Side-chain replacements in a nanobody designed against a YdhG-like domain-containing protein

The target is a YdhG-like domain-containing protein from Bacteroidota.

Target sequence: MSTVAFKSIEAYHAQFPQEVKTRLQKLFQILQQELPGAEICFRYNMPTFRYTKNVVHYAAFTAHIGFYPTPKPILFFKNELSTFKTSKGAIQFQHNQPMPWELIKTIVRYRLKQV

Starting nanobody, numbered sequentially along the chain: QVQLVESGGGLVQAGGSLRLSCAASGNISDIKLVGWYRQTPGSQRELVATILVLGGYDAGNTNYVDSVKGRFTISGDNAKNTVYLQMSSLKPEDTAVYYCNLKPLEYLEDDKYNYWGQGTQVTVSS

This is the structural model for those sequences.
Amino acid sequence: MSTVAFKSIEAYHAQFPQEVKTRLQKLFQILQQELPGAEICFRYNMPTFRYTKNVVHYAAFTAHIGFYPTPKPILFFKNELSTFKTSKGAIQFQHNQPMPWELIKTIVRYRLKQV
Amino acid sequence: QVQLVESGGGLVQAGGSLRLSCAASGNISDIKLVGWYRQTPGSQRELVATILVLGGYDAGNTNYVDSVKGRFTISGDNAKNTVYLQMSSLKPEDTAVYYCNLKPLEYLEDDKYNYWGQGTQVTVSS
């Protein structure tokens, strides 16, 4: 376990308002549970989970949390994601709306099968 | 496949301001780390500022070297695929060639997909 990696991610979360910090902490816990043994690191200014390659990233922005599971999961779950703003490789979860925790778990499990 | 063109450099007096632009074209990833670097003769290229881009530009995910904090602001315009560096309270030590850099996220494990512009000169007179 890398102590430096966890301190960097905790410091990353701590820079945001409490409501956002709480969401980021829960997202982190879910990713830890769903991606056992993944390296947890900070890349491109983002908390990152990886095995031999990057699996997922996330980051907080002014109005949303961005979640980066790569393009294929987004295309595959396009119907389930219809109420969320998406781009080719990213999903936006607005701070003023509920987080879809079960959908996030489903997307991560799909992504894990690809790696 | 990505081309970066910097503009907005020039000569300015100490205490003045400039806005640099970096226009990106080609097959541009919607997830990328975009940054400004600078270099003086005889020195290595130095990081100035970065912005993480997720489909659009947002000031909430930026990073700055300590020497420019509070004076420089990185931002962008998604519709124009353009990143800006607003430089204020300029000092003679800010004199350098400023380069734009783009790192597509899809190539995170392979750093050879770093794209660089050709640079724009900023000269700050005392």

All structures and changes in binding here come from computation, not measurement.

Problem. Binder Asp58, in CDR2, rests against target Phe61 and Thr62 and hydrogen-bonds to the backbone and side chain of Thr62. Rate p.Asp58Asn as positive, negative, or null for predicted affinity.

Solution. Strongly negative, most likely. The variant cannot be placed reliably on the target, so its contacts are unknown. Asparagine keeps the size but loses the charge and trades an acceptor oxygen for a donor group, which may suit Thr62 poorly. The starting design remains the running best.

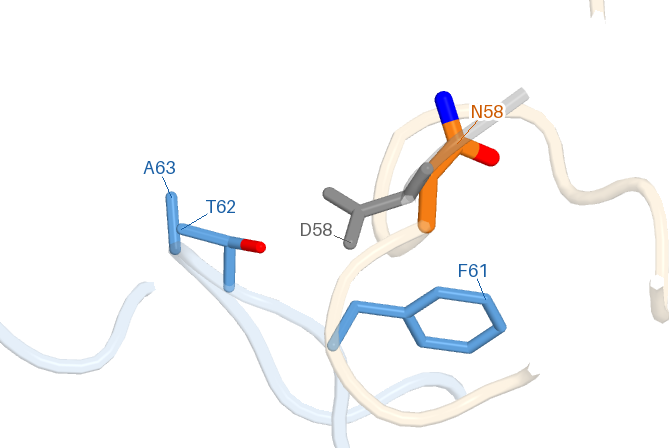
Replacement p.Asp58Asn overlaid on the earlier pose, with the old side chain gray, the new one orange, and target Phe61, Thr62 and Ala63 blue. Throughout, dashed lines are the polar contacts of just the one model drawn; the text goes by what most predictions agree on, which may be fewer bonds.

Problem. Binder Lys103, in CDR3, lies against target Tyr44. Does p.Lys103Arg make the nanobody a weaker binder?

Solution. Yes, it is predicted to be weaker, and lysine stays. No dependable pose emerges. Since the positive charge is preserved, the broader guanidinium group may be what fits badly beside the ring.

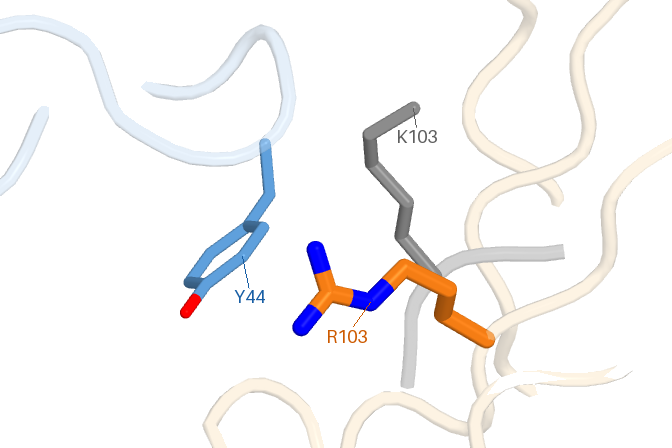
Replacement p.Lys103Arg beside target Tyr44.

Problem. Binder Leu52, in CDR2, touches target Met46 and Phe61. Does p.Leu52Arg strengthen or weaken the complex?

Solution. It weakens the modelled complex and is dropped. The variant's placement is uncertain, but a long, charged side chain is plausibly a poor partner for these nonpolar residues.

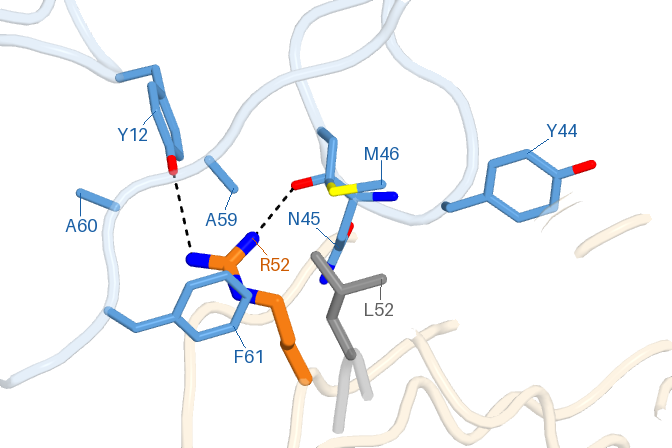
Replacement p.Leu52Arg among target residues including Asn45, Met46 and Phe61.

Problem. Binder Ile31, in CDR1, sits against target Tyr68, Gly89 and Ala90. Is binding diminished in the p.Ile31Met variant?

Solution. Yes, predicted binding is diminished, so isoleucine stays. There is no trustworthy pose to inspect. Methionine is also hydrophobic, which suggests that isoleucine's compact, branched shape matters.

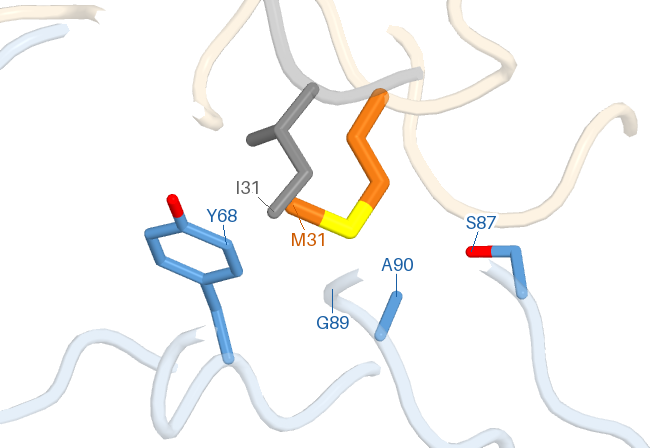
Replacement p.Ile31Met near target Tyr68, Ser87, Gly89 and Ala90.

Problem. Binder Leu33, in CDR1, leans on target Tyr44. Rate p.Leu33Asp as positive, negative, or null for predicted affinity.

Solution. Strongly negative, most likely, and the running best is unchanged. The new contacts cannot be established. Aspartate probably gives up nonpolar packing and puts a charge that is costly to desolvate against the ring.

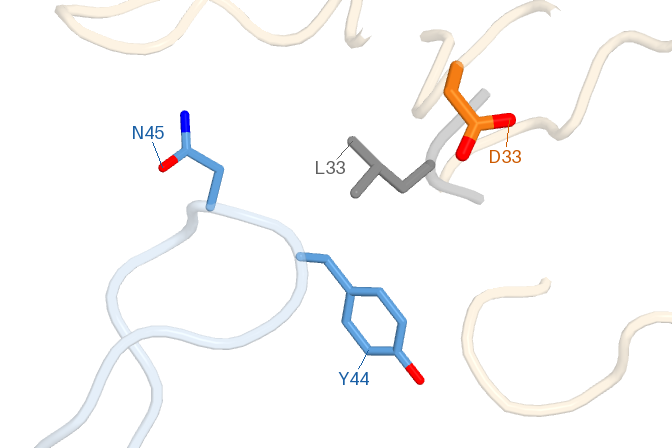
Replacement p.Leu33Asp beside target Tyr44 and Asn45.

Problem. Binder Thr50, in CDR2, hydrogen-bonds to target Asn45. Does p.Thr50Arg make the nanobody a weaker binder?

Solution. Yes, much weaker by prediction, so threonine is retained. The variant finds no convincing arrangement on the target. Arginine may be too long to preserve the close approach to Asn45 that a small hydroxyl side chain allows.

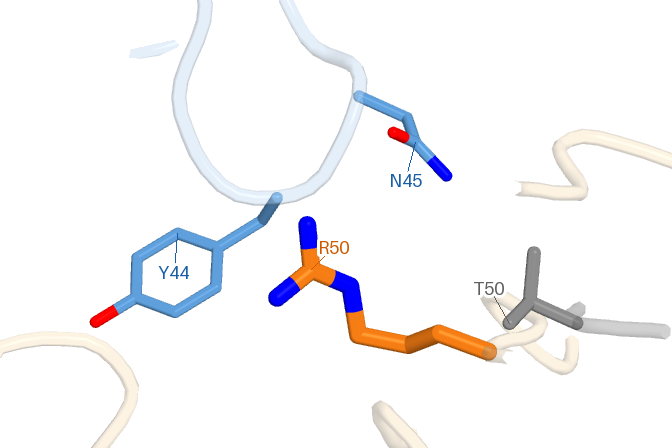
Replacement p.Thr50Arg with target Tyr44 and Asn45.

Problem. Binder Ile31 still contacts target Tyr68, Gly89 and Ala90. Does p.Ile31Lys strengthen or weaken the complex?

Solution. It is predicted to weaken it and is set aside. The pose is again unresolved. Lysine and methionine differ in charge but are both long and flexible, so a shared loss of shape fit could explain both results.

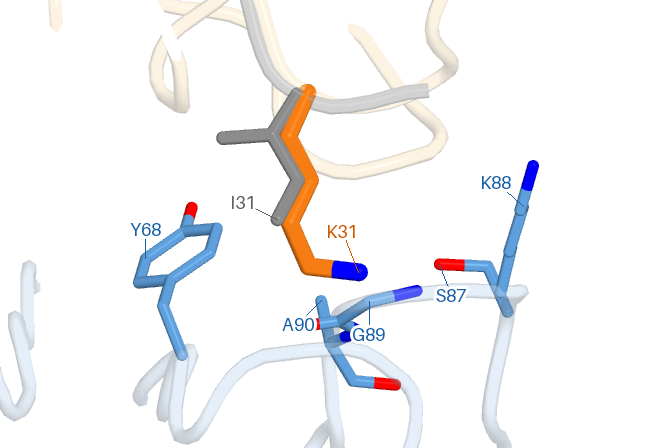
Replacement p.Ile31Lys overlaid on the earlier pose, near target Tyr68 and Ser87 through Ala90.

Problem. Binder Leu108, in CDR3, touches target Tyr44. Is binding diminished in the p.Leu108Ile variant?

Solution. No, predicted binding is about the same. Ile108 still meets Tyr44, reaches target His57, and hydrogen-bonds through its backbone to target Asn54. These added contacts bring no clear gain, for reasons the structure does not reveal, and the starting design remains the running best.

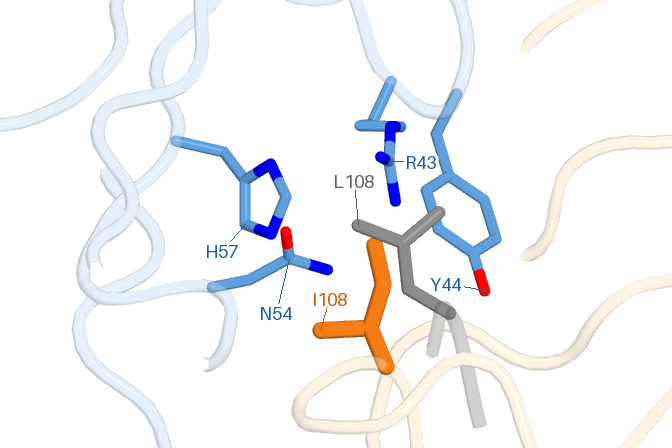
Replacement p.Leu108Ile among target Arg43, Tyr44, Asn54 and His57.

Problem. Binder Asp30, in CDR1, hydrogen-bonds to Ser87 in a target loop. Rate p.Asp30Tyr as positive, negative, or null for predicted affinity.

Solution. Positive, most likely. Tyr30 lies against Ser87 and hydrogen-bonds to Gln92 on a target strand. The larger side chain seems to offer both a packing surface and the reach to find a new polar partner. This variant becomes the running best.

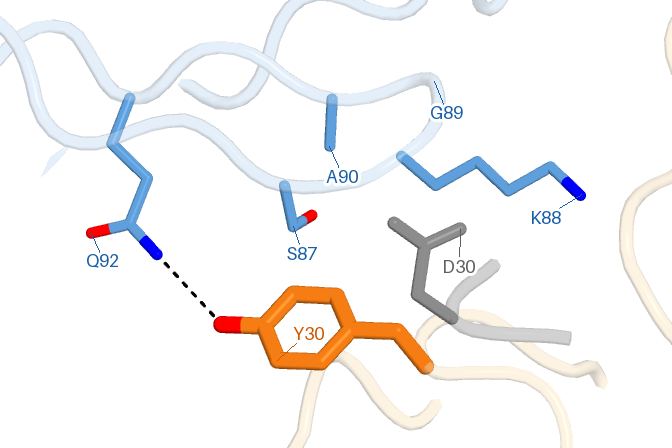
Replacement p.Asp30Tyr near target Ser87 through Ala90 and Gln92.

Problem. In the running best, binder Asp58 touches target Phe61 and hydrogen-bonds to the backbone and side chain of target Thr62. Does p.Asp58Leu make the nanobody a weaker binder?

Solution. Yes, weaker in the prediction, so aspartate stays. Leu58 holds no stable contact with the target, and the nanobody shifts. Binder Thr50 gains a backbone hydrogen bond to target Asn45, and binder Tyr107 meets target Lys88, but binder Tyr30, Ile31 and Leu52 leave target Ser87, Ala90 and Met46, respectively. As with asparagine, removing a carboxylate that engages Thr62 is the likely cost.

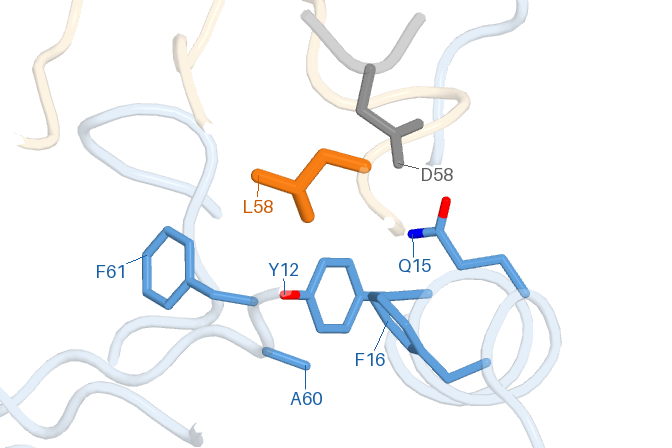
Replacement p.Asp58Leu, with the earlier binder overlaid on the new pose, near target Tyr12, Gln15, Phe16, Ala60 and Phe61.

Problem. Binder Leu54, in CDR2, nestles against target Phe61, His64 and Tyr68. Does p.Leu54Asp strengthen or weaken the complex?

Solution. It strengthens the modelled complex. Asp54 stays against Phe61 and Tyr68 and hydrogen-bonds to target His64, Tyr68 and Gln92. This largely aromatic site has polar groups that a carboxylate can apparently use and leucine cannot. Elsewhere, binder Tyr107 gains packing and a hydrogen bond with target Lys88, and the backbone of binder Leu108 bonds to target Asn54, while binder Asp58 lets go of target Phe61 and Thr62. The running best now carries Tyr30 and Asp54.

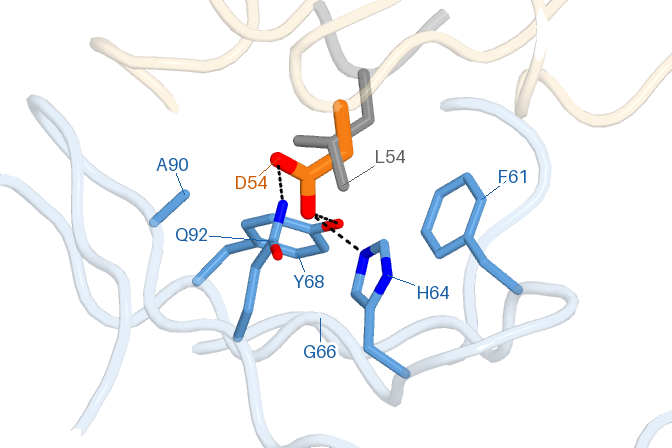
Replacement p.Leu54Asp among target residues including Phe61, His64, Tyr68 and Gln92.

Problem. With Tyr30 and Asp54 in the binder, its Asp58 has no persistent contact with the target. Is binding diminished in the p.Asp58Leu variant of this design?

Solution. No; predicted binding is enhanced, and Leu58 joins the running best. It settles against target Phe61 as the pose changes. Binder Ile31 moves from target Tyr68 and Ala90 to Phe61, and binder Tyr30 leaves target Ser87. Target Asn45 gains contact with binder Leu52 and a hydrogen bond with the backbone of binder Thr50. The same replacement probably fares differently now because Asp58 has no hydrogen bonds to the target left to lose, so leucine adds nonpolar contact at little cost.

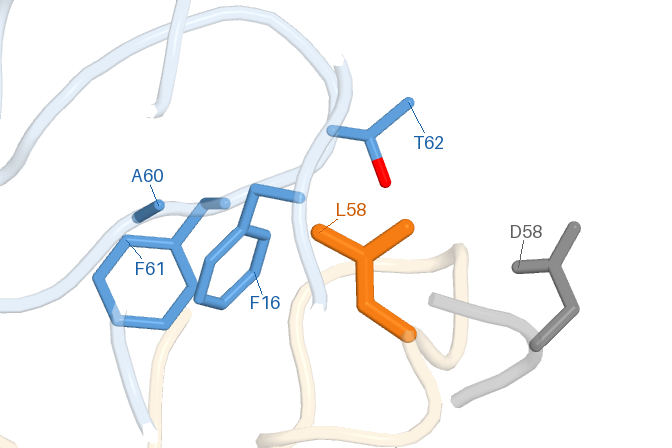
Replacement p.Asp58Leu, with the earlier binder overlaid on the new pose, near target Phe16, Ala60, Phe61 and Thr62.

Problem. Binder Tyr107, in CDR3, rests on Lys88 in a target loop. Rate p.Tyr107Gly as positive, negative, or null for predicted affinity.

Solution. Negative, most likely, so tyrosine is kept. Gly107 only grazes target Thr70 and Pro71, and the nanobody repositions. Binder Tyr30 regains target Ser87, binder Ile31 trades target Phe61 for Tyr68, binder Leu52 trades target Asn45 for Met46, and binder Thr50 loses its backbone bond to Asn45. Glycine removes the ring that meets Lys88 and may also loosen CDR3.

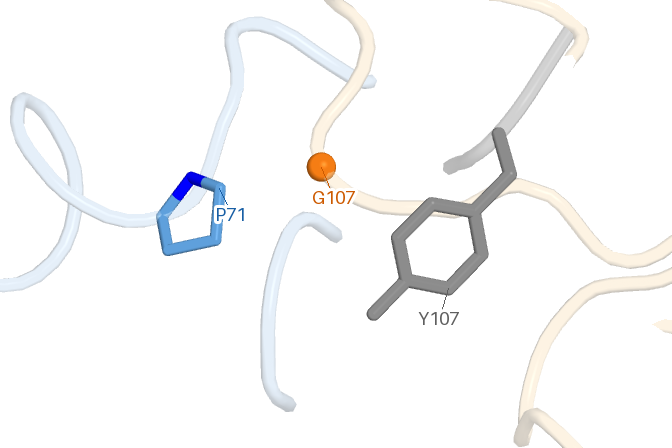
Replacement p.Tyr107Gly, with the earlier binder overlaid on the new pose, near target Pro71.

Problem. In the running best, binder Asp54 touches target Phe61 and now hydrogen-bonds to the backbone and side chain of target Thr62. Does p.Asp54Ser make the nanobody a weaker binder?

Solution. Yes, it is predicted to be far weaker, and aspartate stays. Ser54 still touches Phe61, but the bonds to Thr62 disappear, as does the backbone bond from binder Thr50 to target Asn45. Serine, like leucine before it, makes no hydrogen bond to the target here, suggesting that the site calls for aspartate's reach and charge as well as polarity.

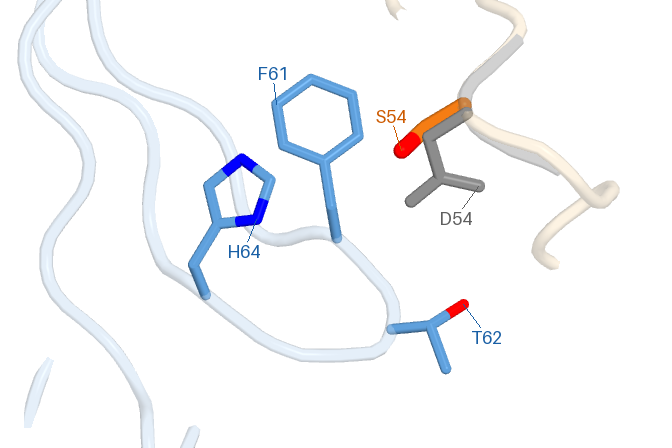
Replacement p.Asp54Ser beside target Phe61, Thr62 and His64.

Problem. Binder Leu108 now contacts target Tyr44 and Tyr68. Does p.Leu108Tyr strengthen or weaken the complex?

Solution. It is expected to weaken it and is not kept. In an altered pose, Tyr108 merely brushes target Gly89. Binder Ile31 moves from target Phe61 to Tyr68, binder Leu52 moves from target Asn45 to Met46, binder Asp54 bonds to Tyr68, and binder Thr50 loses its backbone bond to Asn45. Since isoleucine is tolerated in the starting design, the aromatic ring may simply be too bulky for this spot.

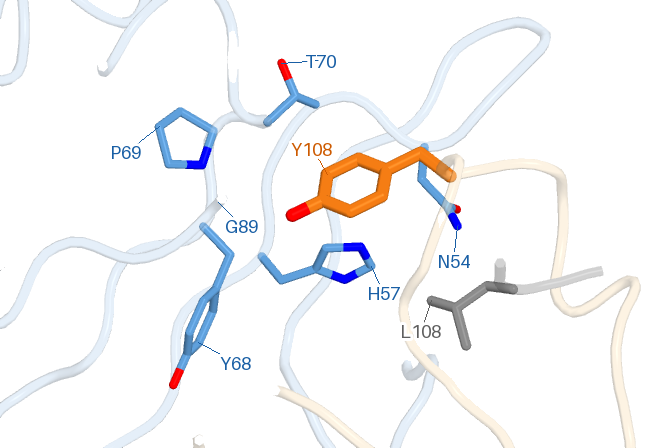
Replacement p.Leu108Tyr, with the earlier binder overlaid on the new pose, among target residues including Asn54, His57, Tyr68 and Gly89.

The overall best design carries p.Asp30Tyr, p.Leu54Asp and p.Asp58Leu. Its interface is modelled with confidence, and it is predicted to bind far better than the starting nanobody.

Final sequence: QVQLVESGGGLVQAGGSLRLSCAASGNISYIKLVGWYRQTPGSQRELVATILVDGGYLAGNTNYVDSVKGRFTISGDNAKNTVYLQMSSLKPEDTAVYYCNLKPLEYLEDDKYNYWGQGTQVTVSS

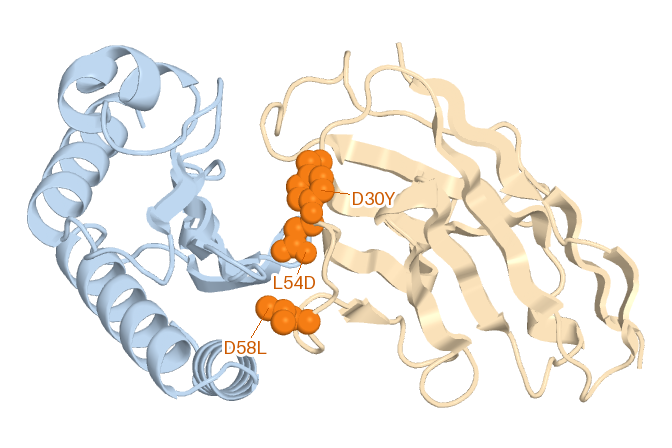
The whole final complex, with the target pale blue, the binder pale orange, and side chains that differ from the start as orange spheres.

The predictions favor a binder that covers target Phe61 and Tyr44 with mostly aliphatic side chains. Binder Ile31, Leu52, Leu58 and Leu105 gather around Phe61, while binder Leu33, Lys103, Leu108 and Glu109 meet Tyr44. Hydrogen bonds complete the interface: binder Asp54 engages target Thr62, binder Thr50 and Asn61 engage target Asn45, and binder Glu109 engages target Tyr44 and Asn54. Binder Glu106 and the ring of Tyr107 meet the target loop from Ser87 to Gly89.

Aspartate is favored at binder position 54 and the small threonine at 50. Tyrosine at 30 helps when introduced, although it is not among the final contacts. Leucine at 58 is favored only once Asp54 is present, so a rejected replacement can merit another try after its surroundings change. The predictions argue against long, flexible side chains at binder position 31, aspartate at 33, arginine at 50, 52 or 103, serine at 54, glycine at 107 and tyrosine at 108.